# Fitting a minibinder to a histidine phosphatase family protein

A tryptophan, with its broad aromatic side chain, sits in a loop of the target, a histidine phosphatase family protein from Flavobacteriaceae. The binder has 63 residues and two helices, and at the outset it has no reliable placement on the target.

Target sequence: MKTLYLVRHAKSSWEHNLPDRERPLKKRGLNDAEAMALAVSKEIATPQLFISSPANRAHTTFLFFKEAFGVADEKCRVDERLYDFGGQDVMQVIAETPAELDTLMIFGHNHAFTSIVNMLGDKYIDNLPTCGFAAIRFQQNDWDNLSDGKTIMTLFPKEIR

Starting binder: MSIMERLIIAIRILAMILEILHELAENSKDEKERKRYQKQYKEADRAWYKVNKRLFEVKQRSR

This is the structural model for those sequences.
């Protein structure tokens, strides 16, 4: 049995003349990331592996979750392939996850993440909002060729504000 | 190519188009040009959601 957790990065700022990868979170994004990380950490067991997109907005969101779960750096990775808006590279990262790990949390971007929730899970969502969380469970013993998952939880910032 | 495979390809193409339109709007120095890219983004975004919903429906029927 495998469980995939997806977190879309929190609300980012457009006010700086920065490359897309470097855009920081807005104040609301920081507040949402803190609140969502705490709420999720109370609802699920600590994931065995965390992988973040290198984009500043995604990595900063991940750091709030890392803190809330109290996890060591050894359980955390940054993977360039999660800087992906289409989802193909995201699926590759998921598929390459070691089979001995049963739980994976990833931090990334739309439209990849909304697409993945709808392709892999059994519940339709119109959109995974910024800092939105989804959990999908699979009746499989490895991460290769995931299919027919059950969406066991979603949590969005507006539900906890 | 199955309908499901065609829809998956369409979703990926639309996501790439959305990324390109976003970048073009951000890098636009002319307000009229920027608004044109933002409008095109909104149209592509609507198409993406329609195709995504259709894919989910097709997936449910093939179970």
């Amino acid at each position: 049995m495998k469980t995939l957790y997806l977190v879309r990065h929190a609300k980012s700022s457009w006010e700086h003349n920065l490359p897309d990868r470097e855009r920081p979170l807005k104040k609301r994004g920081l507040n949402d990331a803190e609140a969502m990380a705490l709420a999720v950490s109370k609802e699920i067991a600590t994931p065995q592996l965390f992988i973040s997109s290198p984009a500043n907005r995604a990595h900063t969101t991940f750091l709030f979750f890392k803190e809330a779960f109290g996890v060591a750096d050894e359980k955390c990775r940054v993977d360039e392939r999660l800087y992906d808006f289409g989802g193909q590279d995201v699926m590759q990262v998921i598929a390459e996850t070691p089979a001995e790990l049963d739980t994976l949390m990833i931090f990334g971007h739309n439209h990849a993440f909304t697409s993945i929730v709808n392709m892999l899970g059994d519940k339709y969502i119109d959109n995974l909002p910024t800092c939105g969380f989804a959990a999908i469970r699979f009746q499989q013993n490895d991460w290769d060729n995931l299919s027919d998952g059950k969406t066991i939880m979603t949590l969005f910032p507006k539900e906890i504000r | 190519m199955s309908i499901m495979e065609r829809l998956i390809i369409a979703i990926r193409i639309l996501a790439m188009i959305l990324e390109i339109l976003h970048e073009l709007a951000e890098n636009s120095k002319d307000e009229k040009e920027r608004k044109r890219y933002q409008k095109q983004y909104k149209e592509a975004d609507r198409a993406w959601y329609k195709v995504n919903k259709r894919l989910f429906e097709v997936k449910q029927r093939s179970r």

All structures and outcomes here are computed predictions, plausible but untested by experiment. Each candidate makes one mutation in the working design, the best binder so far, and is compared with it. Only improvements are carried forward.

## Along the binder's two helices

Does I3R, early in helix 1, improve predicted recognition of the target?

Result: No; predicted recognition is essentially unaffected. A charged side chain replaces a hydrophobic one, but neither version settles into a definite position on the target.

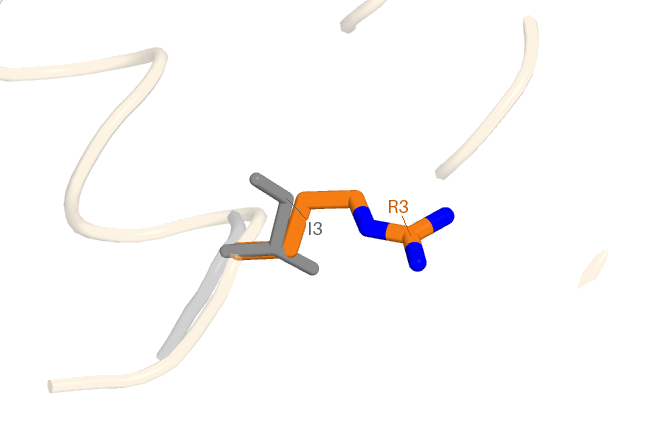
I3R, with the old binder laid onto the new pose, the old side chain gray and the new one orange; target residues, blue in close-ups, are too distant to appear. Each close-up shows one of several predicted models, with close polar atoms joined by dashes; the discussion ignores those that don't recur across predictions.

Is K59Y, late in helix 2, expected to keep, gain or lose binding?

Result: It is expected to lose binding. An aromatic ring replaces a flexible, positively charged chain. Placement is uncertain before and after, so no contact explains the loss.

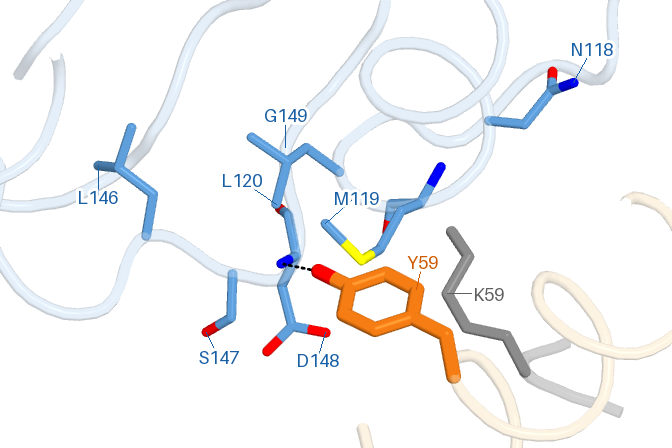
K59Y, with target residues including N118, M119, L120 and D148.

Does the binder with L18Q in helix 1 hold the target more tightly?

Result: Seemingly not; its modelled grip loosens. Glutamine makes a hydrophobic position polar, which may cost packing, though neither structure is dependable enough to show this.

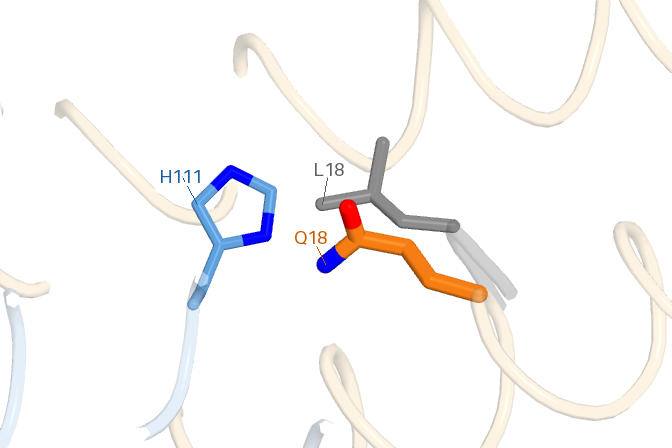
The binder's L18Q mutation, with target H111.

Does K53R, in helix 2, show enhanced predicted affinity over the working design?

Result: No, predicted affinity is comparable. The binder now has a discernible placement, with arginine against target Y124, but this charge-preserving swap brings no clear advantage and is set aside.

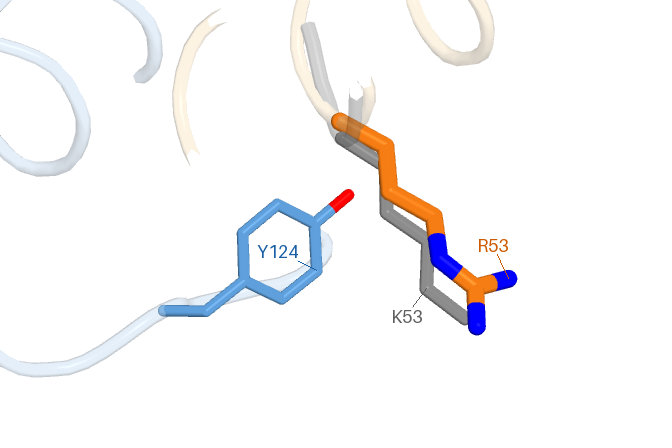
K53R, with target Y124.

Does E26K, in helix 1, confer improved recognition?

Result: No; computed recognition is about the same. Reversing the charge leaves the binder's position unresolved, with no contacts to compare.

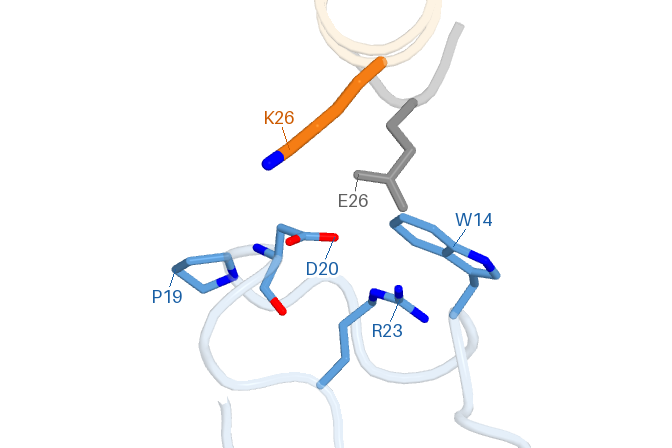
E26K, with target W14, P19, D20 and R23.

Should F56E, in helix 2, keep, gain or lose binding?

Result: It is predicted to lose binding. Trading a nonpolar ring for a carboxylate may remove useful hydrophobic surface, although neither version docks clearly enough to confirm it.

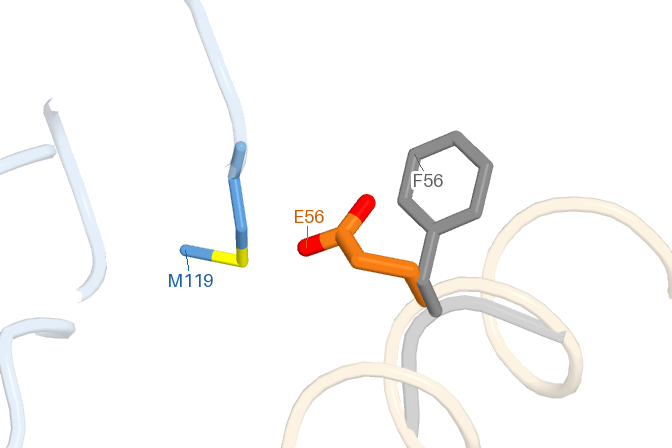
F56E, with target M119 and the old binder laid onto the new pose.

Does K59N, in helix 2, give a tighter hold?

Result: Seemingly not; the predicted grip stays similar. Lysine has no trustworthy contacts in the working design, whereas asparagine hydrogen-bonds to the backbone of target M119. A small polar group appears better tolerated here than tyrosine, but lysine stays.

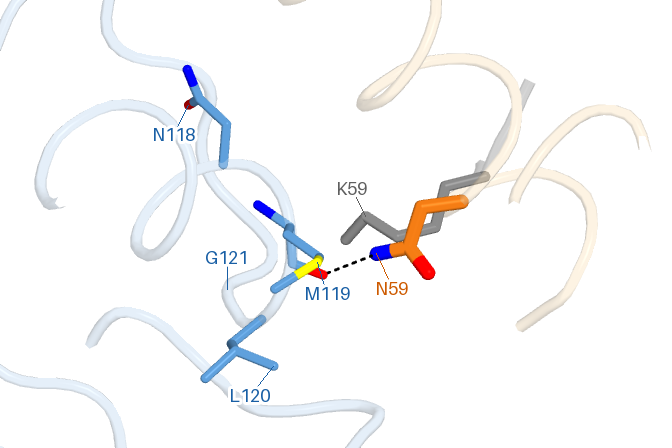
K59N, with target N118, M119, L120 and G121.

Does E19S, in helix 1, enhance computed affinity?

Result: No, computed affinity is comparable. Serine shortens the side chain and removes a negative charge, and the binder still lacks a settled position.

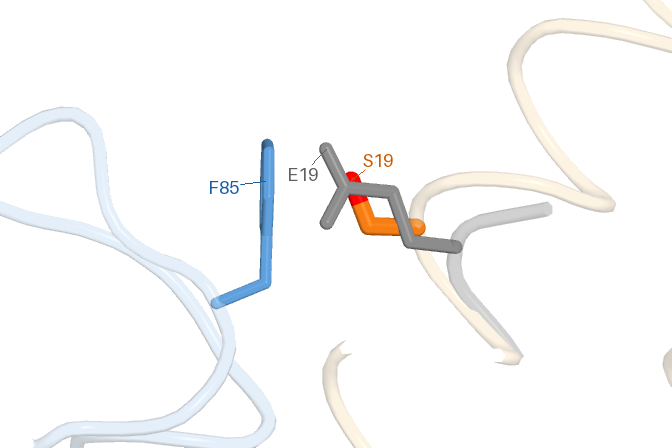
E19S, with target F85.

Does I11S, also in helix 1, improve recognition?

Result: No; predicted recognition hardly moves. A small hydroxyl-bearing side chain replaces a branched hydrophobic one, with no reliable interface in either case.

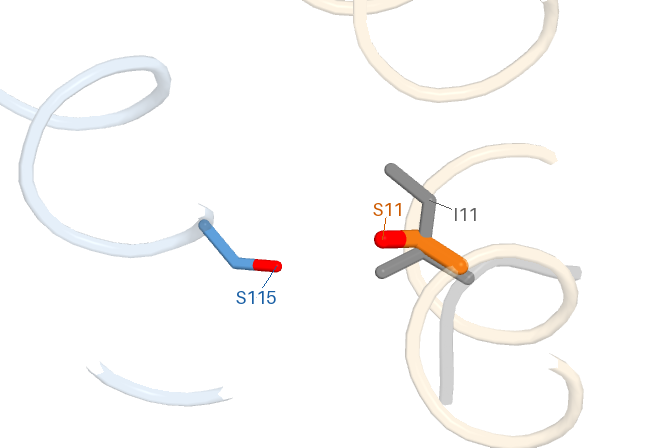
I11S, with target S115.

## Helix 2 and the binder's tail

Is Y49H, in helix 2, expected to keep, gain or lose binding?

Result: It is expected to gain binding, and Y49H enters the working design. The previously unplaced binder adopts a defined position, with histidine hydrogen-bonded to the backbone of target D126. Loops often leave backbone groups free to pair, and the compact imidazole ring may meet this one at a better distance than tyrosine can.

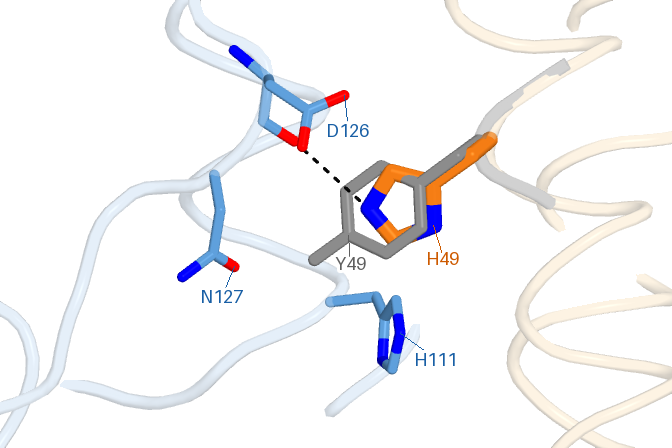
Y49H, with target H111, D126 and N127.

Does the F56Y candidate, altered in helix 2, hold the target more tightly?

Result: Seemingly not; its predicted grip loosens greatly. Phenylalanine nestles against target N118, D122, K123 and Y124, whereas with tyrosine the binder can no longer be placed reliably. The only addition is a hydroxyl. Together with F56E, this suggests a close fit that favors a nonpolar ring and accommodates polar oxygen poorly.

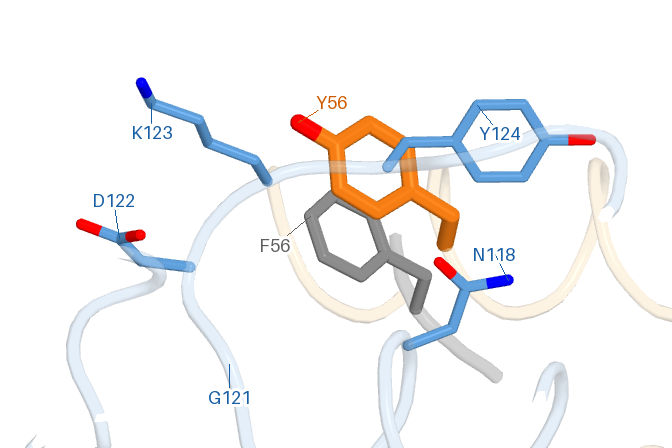
F56Y, with target N118, G121, D122, K123 and Y124.

Does R63I, in the binder's terminal loop, enhance affinity over the working design?

Result: No, modelled affinity is comparable. Arginine forms a salt bridge with target D148, while isoleucine makes no lasting contact. The bridge seems to contribute little, perhaps because chain ends tend to be mobile and exposed to water.

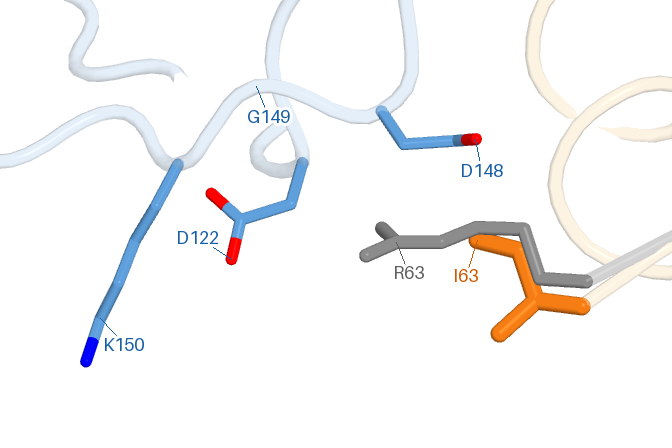
R63I, with target D122, D148, G149 and K150.

## Helix 1 and the target surface facing it

Does E26Y confer improved recognition of the target?

Result: Yes, predicted recognition improves, and the working design becomes Y49H+E26Y. Glutamate rests only against target W14. Tyrosine keeps that contact, extends across target L18, P19, D20 and R23, and hydrogen-bonds to the backbone of target L18. Binder H22 also gains a hydrogen bond to target D20. A broad ring with a polar tip plausibly suits this region by supplying both packing and hydrogen bonding. Removing the negative charge alone may not suffice, since E26K makes little difference, albeit in the starting binder.

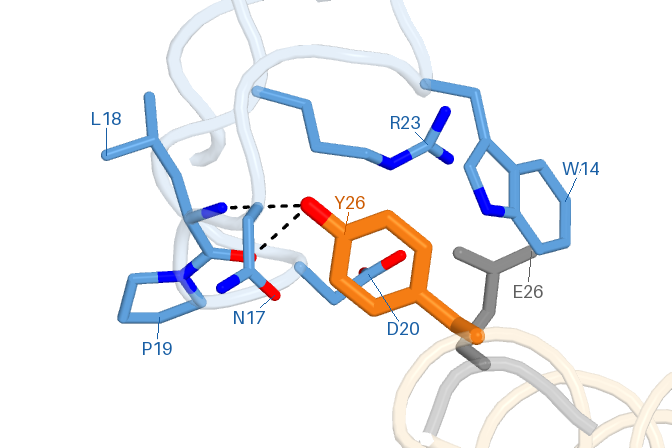
E26Y, with target W14, N17, L18, P19, D20 and R23.

Would Y26L, at the same position, keep, gain or lose binding?

Result: It is predicted to lose binding. Leucine still touches target W14 but gives up the backbone hydrogen bond and the packing against target L18, P19, D20 and R23. Hydrophobicity alone apparently cannot replace tyrosine's reach and hydroxyl.

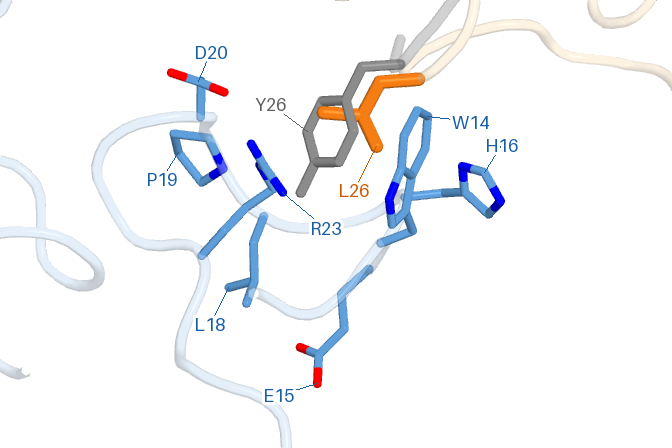
Y26L, with target residues including W14, L18, P19, D20 and R23.

Does R12Y, earlier in helix 1, tighten the binder's hold?

Result: Seemingly not; the computed grip stays similar. Arginine only grazes target Q88, while tyrosine lies against target G86, G87 and Q88. Elsewhere, binder N52 gains contact with target N118, but binder H22 loses its hydrogen bond to target D20. These changes may offset each other, and arginine stays.

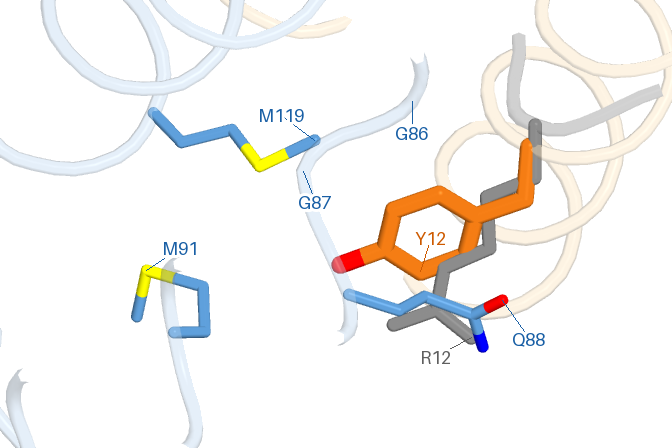
R12Y, with target G86, G87, Q88, M91 and M119.

## The C-terminal parts of the binder's helices

Does K59W, in helix 2, show enhanced affinity over the working design?

Result: No, predicted affinity is sharply diminished. Lysine lies against target M119 and hydrogen-bonds to the backbones of target N118 and G121. Tryptophan merely brushes target M119 and D148, and a new hydrogen bond from binder R63 to the backbone of target G121 does not compensate. Since tyrosine also hurts and asparagine is tolerated in the starting binder, this position seems to favor a slender hydrogen-bond donor over a bulky ring.

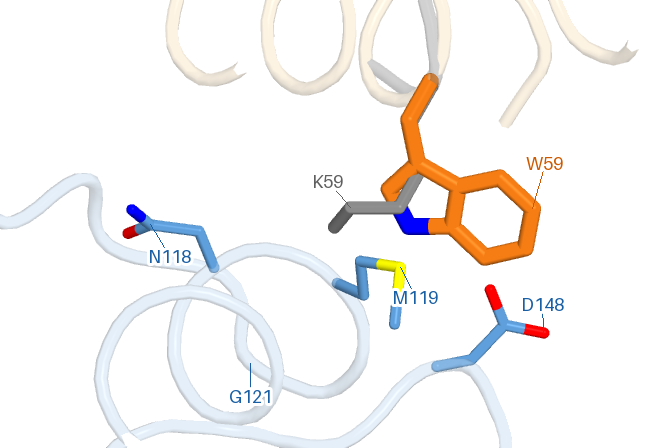
K59W, with target N118, M119, G121 and D148.

Does Q60M, at the neighboring position, improve recognition?

Result: Yes, modelled recognition improves, and Q60M joins the working design. Glutamine scarcely reaches target D122, whereas methionine settles against it. The flexible, nonpolar chain may fit along the carbon atoms of that residue. The gain comes despite binder H49 losing packing against target D126, so the contacts offer only a partial explanation.

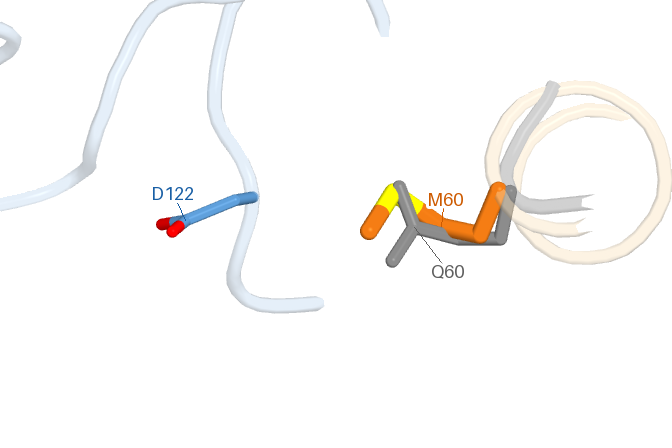
Q60M, with target D122.

With M60 in the binder, is Y26L in helix 1 expected to keep, gain or lose binding?

Result: It is expected to lose binding by a wide margin. In this working design, tyrosine contacts target W14, E15, L18, D20 and R23 and hydrogen-bonds to the backbones of target E15 and L18. Leucine retains only the W14 contact and a bond from its own backbone to target H16, which needs no particular side chain. Binder H22 also loses its bond to target D20. The larger penalty this time may reflect the more extensive hydrogen bonding that is disrupted.

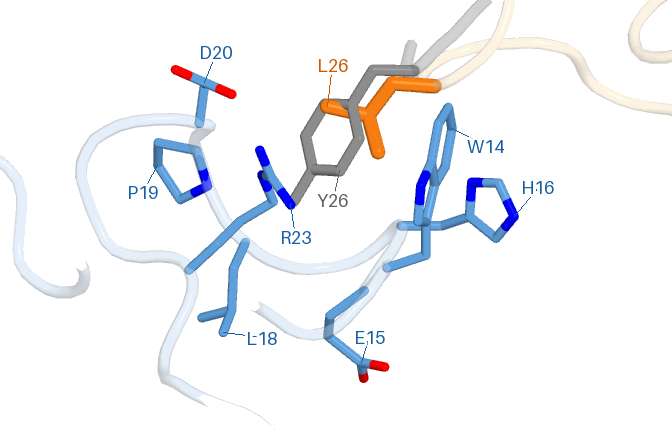
Y26L, with target residues including W14, E15, H16, L18 and D20.

## The whole interface

The best design overall is Y49H+E26Y+Q60M. It is predicted to bind far better than the starting binder, and its interface is modelled with confidence.

Final binder: MSIMERLIIAIRILAMILEILHELAYNSKDEKERKRYQKQYKEADRAWHKVNKRLFEVKMRSR

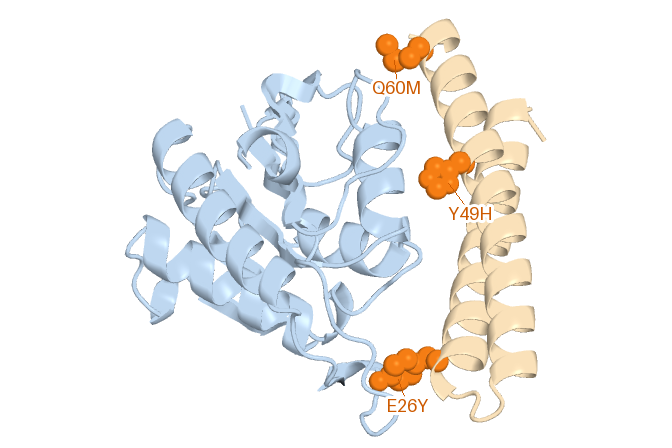
The final complex, with the target pale blue, the binder pale orange and the side chains that differ from the start as orange spheres.

The predictions favor a binder that engages both the target's W14 loop and its stretch from N118 to D126, often through the target's backbone. On helix 1, they favor tyrosine at position 26, combining broad packing with hydrogen bonds, accompanied by binder H22 pairing with target D20. On helix 2, they favor histidine at 49 for its backbone hydrogen bond, phenylalanine at 56 for nonpolar packing, a slender donor such as lysine at 59, and methionine at 60.

Other modelled contacts complete the interface. Binder L18, D45 and W48 meet target H111, while binder I8 and L55 meet target M119. Of these binder positions only 18 is tested, and leucine is preferred to glutamine. Positions 12 and 63 appear more forgiving.

The changes to avoid, by these predictions, are leucine in place of tyrosine at binder position 26, glutamate or even tyrosine at 56, and bulky aromatic rings at 59.